# Minibinder variants against a transglycosylase SLT domain

The target is a transglycosylase SLT domain-containing protein from Cyanophyceae.

Target sequence: MRLLLGGMIVSLGLWTLPVQAQQVTNTQVGALVEALRLAAPKTGKTNDGLYSEWQITPGIIPSWSKQCIGKELTPQELEASPAKAREIVSCIARRELQKQYVAGNRNETTAVRRTACWWMTGNASGCNSGATATYVQRVVEFYQQQSAKKPVEPVSTSSNYRPQIPKN

Starting minibinder: DEELRKAFEKFMKKALGKIDDPEVREEFEKFMYEIYNNGLENADEYEKAHIVINMPLLKNIFLQHIAAKKAAQ

Predicted complex (target, then binder):
């Protein structure tokens, strides 16, 4: 009597869900978005021709806003809405981080370096010396700091808290 | 490409006029032209536009880099 067939069904039964491990996570994108915000060169001026805390140049704002939130924003509208600026930057950062994660053989630090290089220069390679290398290194350092701030996983928040019930 | 070059050169003329130190001006010019030329050689139309769009940012990171070098001396 032969044992038979067990291997065939196992392989077919596992087809149902793609493993999202090949995609960058919201946590990684969030850390990069914060790193880009912190690494953005500080000028001390709000009207230096650059908009939001990410210092986005006005020429790209209509294109990125249309792509990411479905409508073109003016530079002034972007400056007035930090929430929309973050949404747009997160959208662009996710796209590029994913691209560079795949291009960098799925090495996270390499992906962050290449994305930062692209963010600043339009080219993901070549930030190996001078001012662009300094910038890319700052982004990596901030990214690592943001990643070290592990999200508090809310397993249970209630067991240590008592209700605060005011008395008359 | 000619519109890209004109925009780049217009930016460079304005930016160089605001840098007082002649050695820093020369380094800035070299830095910007290296990025611009590399982008022209290997970039598609999107990446070329990205370089022009980011010229003010590139100036800002360059000046921060110079300031950090001087502070370390």
């Amino acid at each position: 009597m032969r044992l038979l067939l067990g291997g065939m069904i196992v392989s077919l039964g596992l087809w149902t869900l793609p493993v999202q491990a090949q995609q960058v996570t919201n946590t990684q994108v969030g850390a990069l978005v914060e790193a880009l915000r912190l690494a953005a060169p500080k000028t001390g001026k709000t009207n230096d021709g650059l908009y939001s805390e990410w210092q986005i140049t006005p020429g790209i704002i209509p294109s990125w806003s249309k792509q990411c939130i479905g409508k073109e924003l003016t530079p002034q509208e972007l400056e007035a809405s930090p929430a929309k600026a973050r949404e747009i930057v997160s959208c662009i950062a996710r796209r590029e981080l994913q691209k560079q994660y795949v291009a960098g053989n799925r090495n996270e630090t390499t992906a962050v370096r290449r994305t930062a290089c692209w963010w600043m220069t339009g080219n993901a390679s070549g930030c190996n010396s001078g001012a662009t290398a300094t910038y890319v290194q700052r982004v990596v350092e901030f990214y690592q700091q943001q990643s070290a701030k592990k999200p508090v996983e809310p397993v249970s928040t209630s067991s240590n808290y008592r209700p605060q019930i005011p008395k008359n | 490409d000619e519109e890209l070059r004109k925009a780049f050169e217009k930016f460079m003329k304005k930016a160089l006029g605001k840098i007082d130190d002649p050695e820093v001006r020369e380094e800035f010019e070299k830095f910007m032209y290296e990025i611009y030329n590399n982008g022209l050689e290997n970039a598609d139309e999107y990446e070329k536009a990205h370089i022009v769009i980011n010229m003010p940012l590139l100036k800002n990171i360059f000046l921060q880099h110079i300031a950090a070098k001087k502070a370390a001396q």

All structures and binding changes here are computed predictions, not laboratory observations.

## Helix 3 against the target's Trp118–Gly122 stretch and Ala131

The first mutant carries H50M. Binder His50, on helix 3, hydrogen-bonds to the backbone of target Trp118 and Trp119 and rests against Trp118 and Gly122. The substitution reduces predicted affinity, so the starting design remains the baseline, the best design so far. No reliable bound arrangement emerges, possibly because methionine cannot donate histidine's hydrogen bonds.

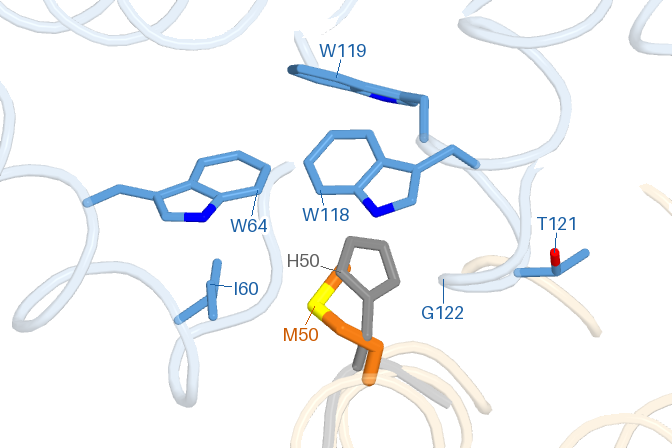
H50M near target Trp118, Trp119 and Gly122, with the old side chain gray, the new one orange and target residues blue. Only one of the repeated predictions is pictured each time, with dashes for its possible hydrogen bonds; the text goes by what most predictions agree on, which may be fewer bonds.

Next is N54E+I61Q. Binder Asn54 hydrogen-bonds to the backbone of target Trp119 and Met120, while binder Ile61 sits among target Pro41, Met120, Ala131, Thr132 and Tyr135. Predicted binding shows a large regression from the baseline, and the pair is dropped. The binder cannot be placed with confidence. A charge beside backbone carbonyls and an amide in a mostly nonpolar pocket could each be costly, but their effects are not separated.

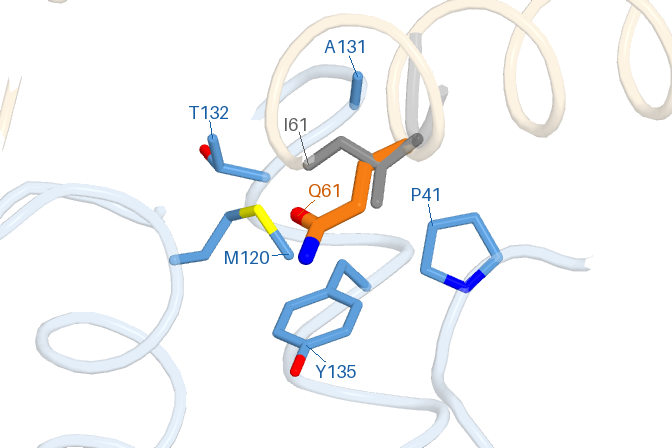
I61Q laid onto the earlier design's pose, among target Pro41, Met120, Ala131, Thr132 and Tyr135.

E47T+L58F replaces binder Glu47, which grazes target Gly122, and binder Leu58, which leans on target Met120. For modelled binding, the pair is strongly detrimental and is not kept. The complex is too uncertain to show new contacts. The ring may crowd Met120, or threonine may weaken the binder's helix.

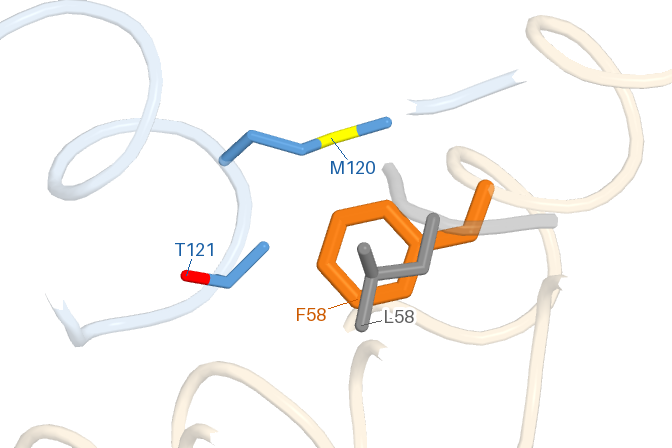
L58F beside target Met120 and Thr121.

H50N returns to the binder histidine that bonds to the backbone of target Trp118 and Trp119. With this edit, the binder's predicted hold loosens, and His50 stays. Asn50 only skims target Trp64, Trp118 and Gly122, and binder Glu47 now lies near the like charge of target Glu96. Asparagine can donate hydrogen bonds but seems too short here. Together with the methionine result, this suggests the site needs both reach and a donor.

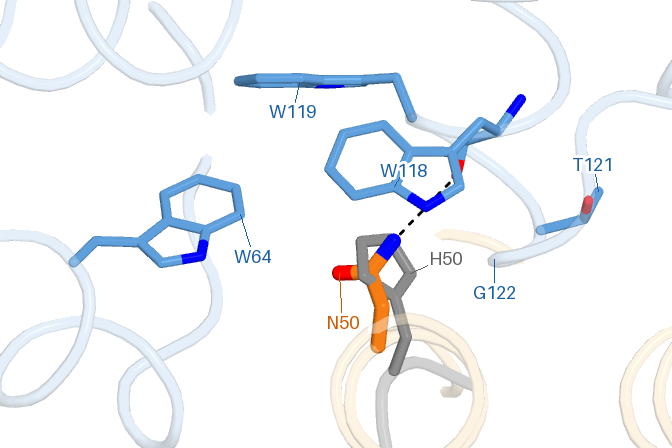
H50N with target Trp64, Trp118, Trp119 and Gly122.

F62Y adds a hydroxyl to binder Phe62, which lies against target Ala131. Against the baseline, this mutant loses on predicted affinity and is set aside. Tyr62 hardly reaches Ala131, and binder His65 loses contact with target Gly130. The polar tip may shift how this end of the helix sits.

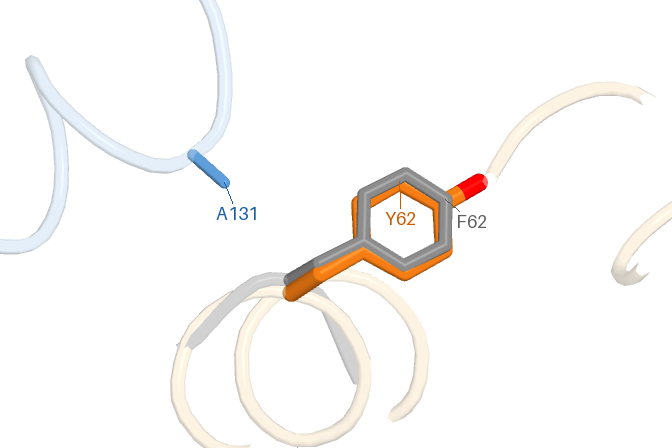
F62Y next to target Ala131.

## The pocket around target Pro41 and Met120

I61L changes the binder residue enclosed by target Pro41, Met120, Ala131, Thr132 and Tyr135. The substitution enhances predicted affinity and enters the baseline. Leu61 keeps the same neighbors. Elsewhere, binder Asn60 gains a hydrogen bond to target Asp48, while binder His65 loses one to target Thr134. Leucine branches farther from the backbone than isoleucine, which may suit both the helix and the pocket's shape.

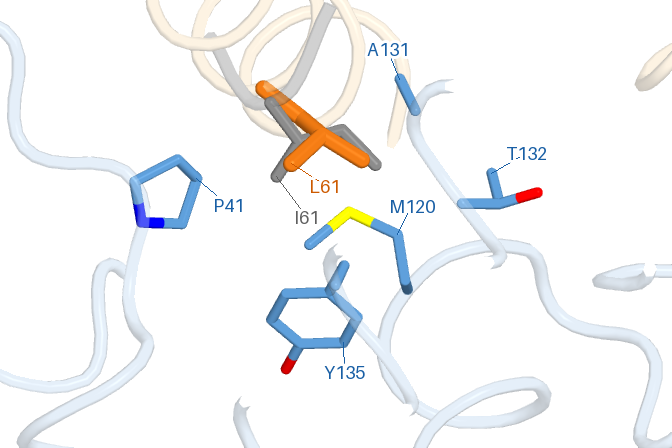
I61L among target Pro41, Met120, Ala131, Thr132 and Tyr135.

I35Q+Q64Y spans two binder helices. Ile35, on helix 2, touches target Thr121; Gln64, on helix 3, meets target Pro41 and hydrogen-bonds to target Arg138. Computed binding shows essentially no change from the baseline, and neither edit is kept. Gln35 brushes target Thr121 and Thr132, Tyr64 retains both partners and the hydrogen bond, and binder Asn60 picks up target Leu50. Tyrosine appears able to cover glutamine's role, though opposing effects could be canceling.

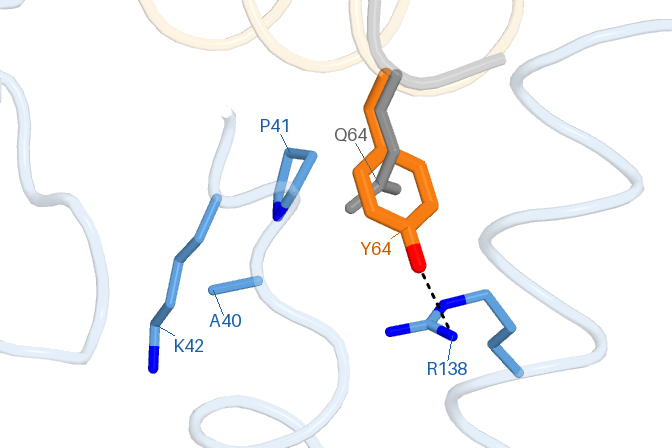
Q64Y with target Pro41, Lys42 and Arg138.

L57Y alters binder Leu57, which nestles among target Pro41, Leu50, Gln55 and Met120. For predicted binding, the edit is highly detrimental, so leucine stays. Tyr57 reaches target Ala40 but leaves Leu50. Binder Gln64 gains a hydrogen bond to the backbone of target Lys42, yet binder Asn60, Leu61 and Gln64 lose their links to target Asp48, Thr132 and Pro41, respectively. The larger ring probably displaces the neighboring turns of the helix.

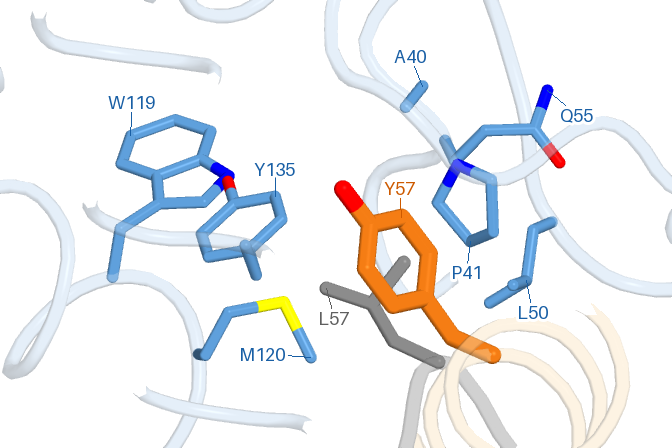
L57Y amid target Ala40, Pro41, Leu50, Gln55 and Met120.

## The surface around target Thr57 and Trp64

In I51F+I53A, binder Ile51 starts with only a glancing contact to target Thr121, while binder Ile53 presses on target Thr57 and Ile60. With these edits, the modelled hold tightens greatly, and both join I61L in the baseline. Phe51 still only grazes Thr121, and Ala53 hydrogen-bonds through its backbone to Thr57. Binder Gln64 trades its bond to target Arg138 for one to the backbone of target Lys42, and binder Leu57 and Asn60 let go of target Gln55 and Asp48, respectively. A smaller residue at 53 may let the helix settle better, but neither edit is tested alone.

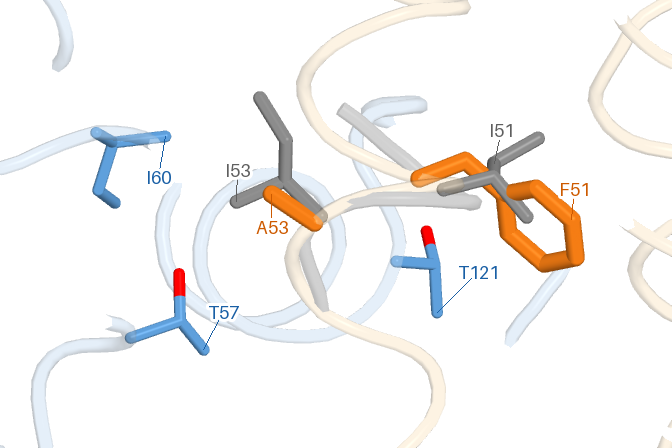
I51F+I53A with target Thr57, Ile60 and Thr121.

N54F replaces the binder amide that bonds to the backbone of target Trp119 and Met120. Against the baseline, the mutant roughly ties on predicted affinity, and Asn54 is retained. Phe54 gives up those bonds and lies against target Ile60, Trp64 and Trp119, while binder Phe51 settles on target Thr121 and binder Pro56 on target Thr57. The added packing plausibly repays the lost polar contacts.

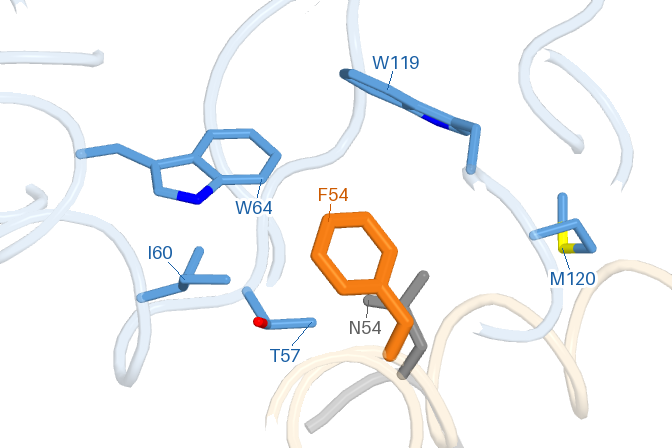
N54F near target Ile60, Trp64, Trp119 and Met120.

N54H+H65D changes the same backbone-bonded asparagine along with binder His65, which rests on target Ala131. The double substitution reduces expected affinity and is discarded. His54 touches target Trp64 without the backbone bonds, and Asp65 stays on Ala131. Binder Phe51, Leu57 and Asn60 gain some packing. Histidine may lose asparagine's bonds without matching phenylalanine's nonpolar contact, although the new charge at 65 could also be responsible.

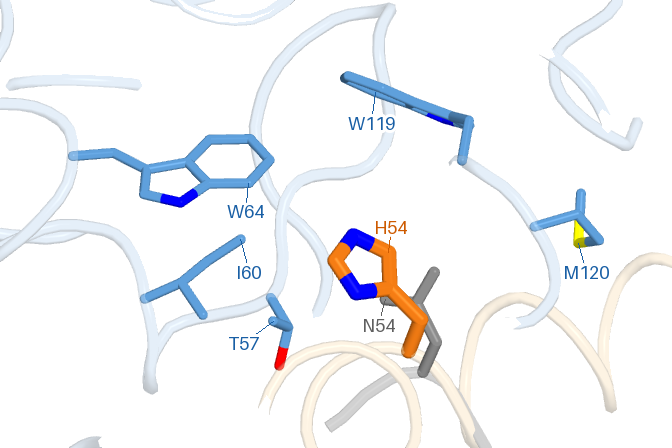
N54H near target Trp64, Trp119 and Met120.

## The face toward target Met120 and Gly130–Tyr135

H65Y alone changes the binder histidine lying on target Ala131. The prediction is no real change from the baseline, which stands. Tyr65 spreads across target Gly130, Ala131 and Thr134. Contact at this edge of the interface may be too exposed to add much.

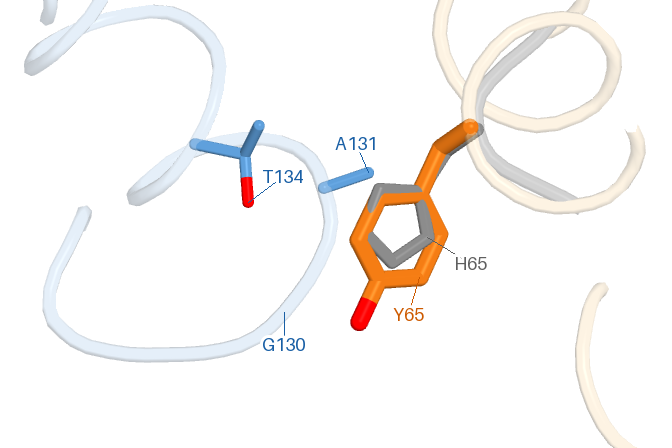
H65Y beside target Gly130, Ala131 and Thr134.

L58V shortens binder Leu58, a neighbor of target Met120. For computed binding, the edit is about neutral and is not carried forward. Val58 still reaches Met120, and binder Phe51 makes fuller contact with target Thr121. A modest aliphatic side chain seems sufficient here.

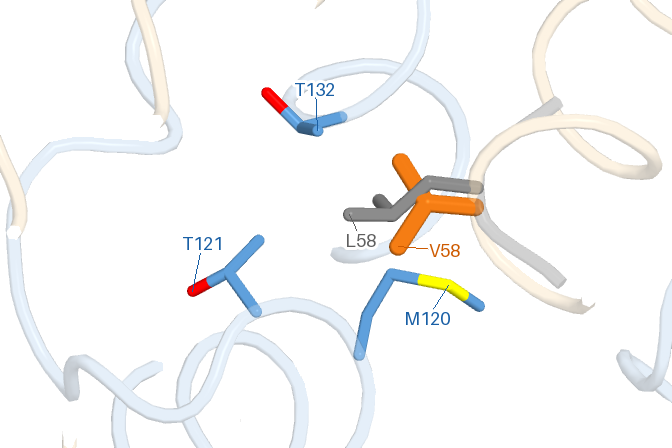
L58V with target Met120, Thr121 and Thr132.

H65Q revisits binder His65 and its contact with target Ala131. With glutamine, the predicted hold is virtually unchanged, so histidine remains. Gln65 hydrogen-bonds to the Ala131 backbone and also touches target Thr134. An exposed hydrogen bond largely replaces one to water, which may explain the tie.

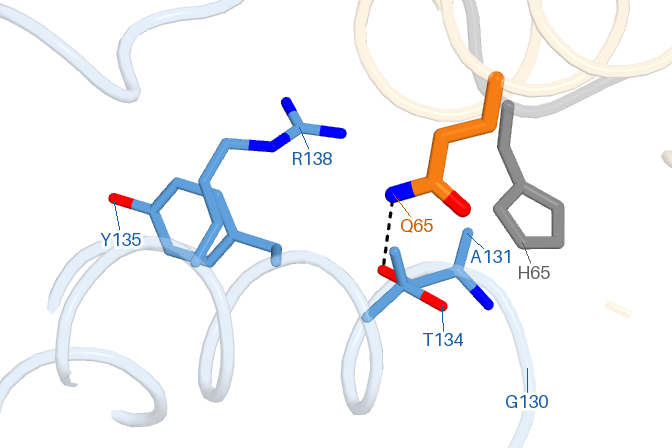
H65Q near target Gly130, Ala131 and Thr134.

F62L replaces binder Phe62, which in this baseline only brushes target Ala131. The mutant comes out about level on modelled affinity and is not adopted. Leu62 is similarly peripheral. Binder Pro56 and Asn60 gain contacts with target Thr57 and Pro41, respectively, while binder Phe31 loses target Ala131 and Thr132 and binder His50 no longer leans on target Trp119. Given the tyrosine result, nonpolar character may matter more here than a ring.

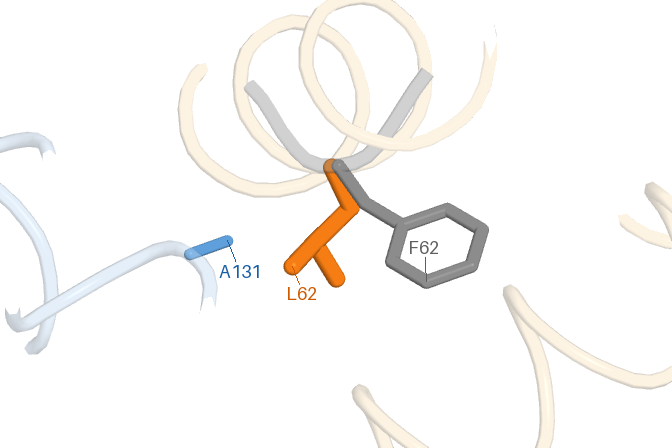
F62L next to target Ala131.

E47D+L61F changes binder Glu47, now resting on target Gly122, and binder Leu61, in the pocket of target Pro41, Met120, Ala131, Thr132 and Tyr135. The substitutions sharply reduce predicted affinity, and the baseline holds. Asp47 hydrogen-bonds to target Trp118, while Phe61 loses Pro41 and Thr132. The ring may be too bulky to seat in the pocket, but a cost from Asp47 cannot be excluded.

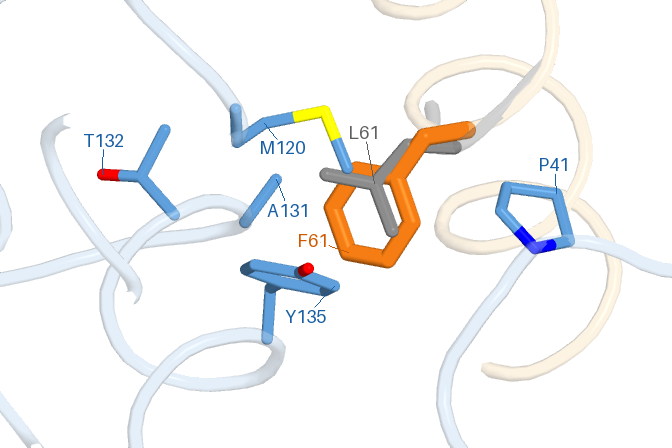
L61F among target Pro41, Met120, Ala131, Thr132 and Tyr135.

## The loop at target Thr43 and Leu50

N60I replaces binder Asn60, which touches target Thr43 and in this baseline has no bond to target Asp48. Predicted binding improves on the baseline, and the edit is kept. Binder Ile60 contacts both Thr43 and target Leu50. New hydrogen bonds also link binder Asn38 to the backbone of target Ser125, and binder Asn54 to target Thr57. Isoleucine likely extends the nonpolar patch that binder Leu57 forms with Leu50.

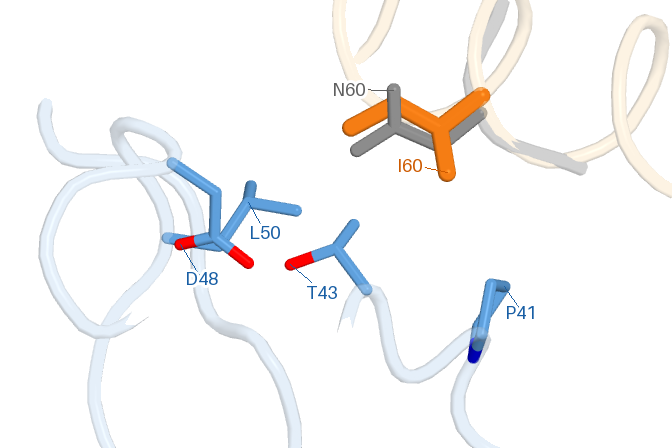
N60I with target Pro41, Thr43, Asp48 and Leu50.

## The whole interface

The best design in the series is I51F+I53A+N60I+I61L. It is predicted to bind far better than the start, and its interface is modelled with confidence.

Final sequence: DEELRKAFEKFMKKALGKIDDPEVREEFEKFMYEIYNNGLENADEYEKAHFVANMPLLKILFLQHIAAKKAAQ

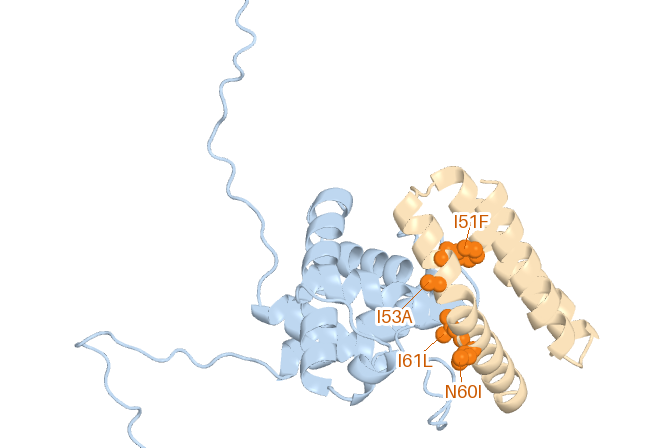
The final complex, with the target pale blue, the binder pale orange and side chains that differ from the start as orange spheres.

The predictions favor a binder that lays helix 3 across target Pro41, Trp119, Met120 and Ala131, supported by binder Phe31, Ile35 and Asn38 on helix 2. The center of that face prefers medium-sized aliphatic side chains: leucine at binder positions 57 and 61, isoleucine at 60, and leucine or valine at 58. Binder position 50 favors histidine, which can reach the target backbone and bond to it. Position 54 accepts either asparagine's hydrogen bonds or phenylalanine's packing. A small alanine at 53 with phenylalanine at 51 is strongly favored as a pair. At the edge, binder position 65 tolerates histidine, tyrosine or glutamine, and 62 takes phenylalanine or leucine.

The predictions disfavor tyrosine at binder positions 57 and 62, and methionine or asparagine at 50. Phenylalanine at 58 or 61, glutamine at 61, and glutamate or histidine at 54 are also suspect, though each appears only alongside another edit, as do aspartate at 65 and the replacements of Glu47. Overall, a close fit at the center appears to count for more than extra contacts at the rim.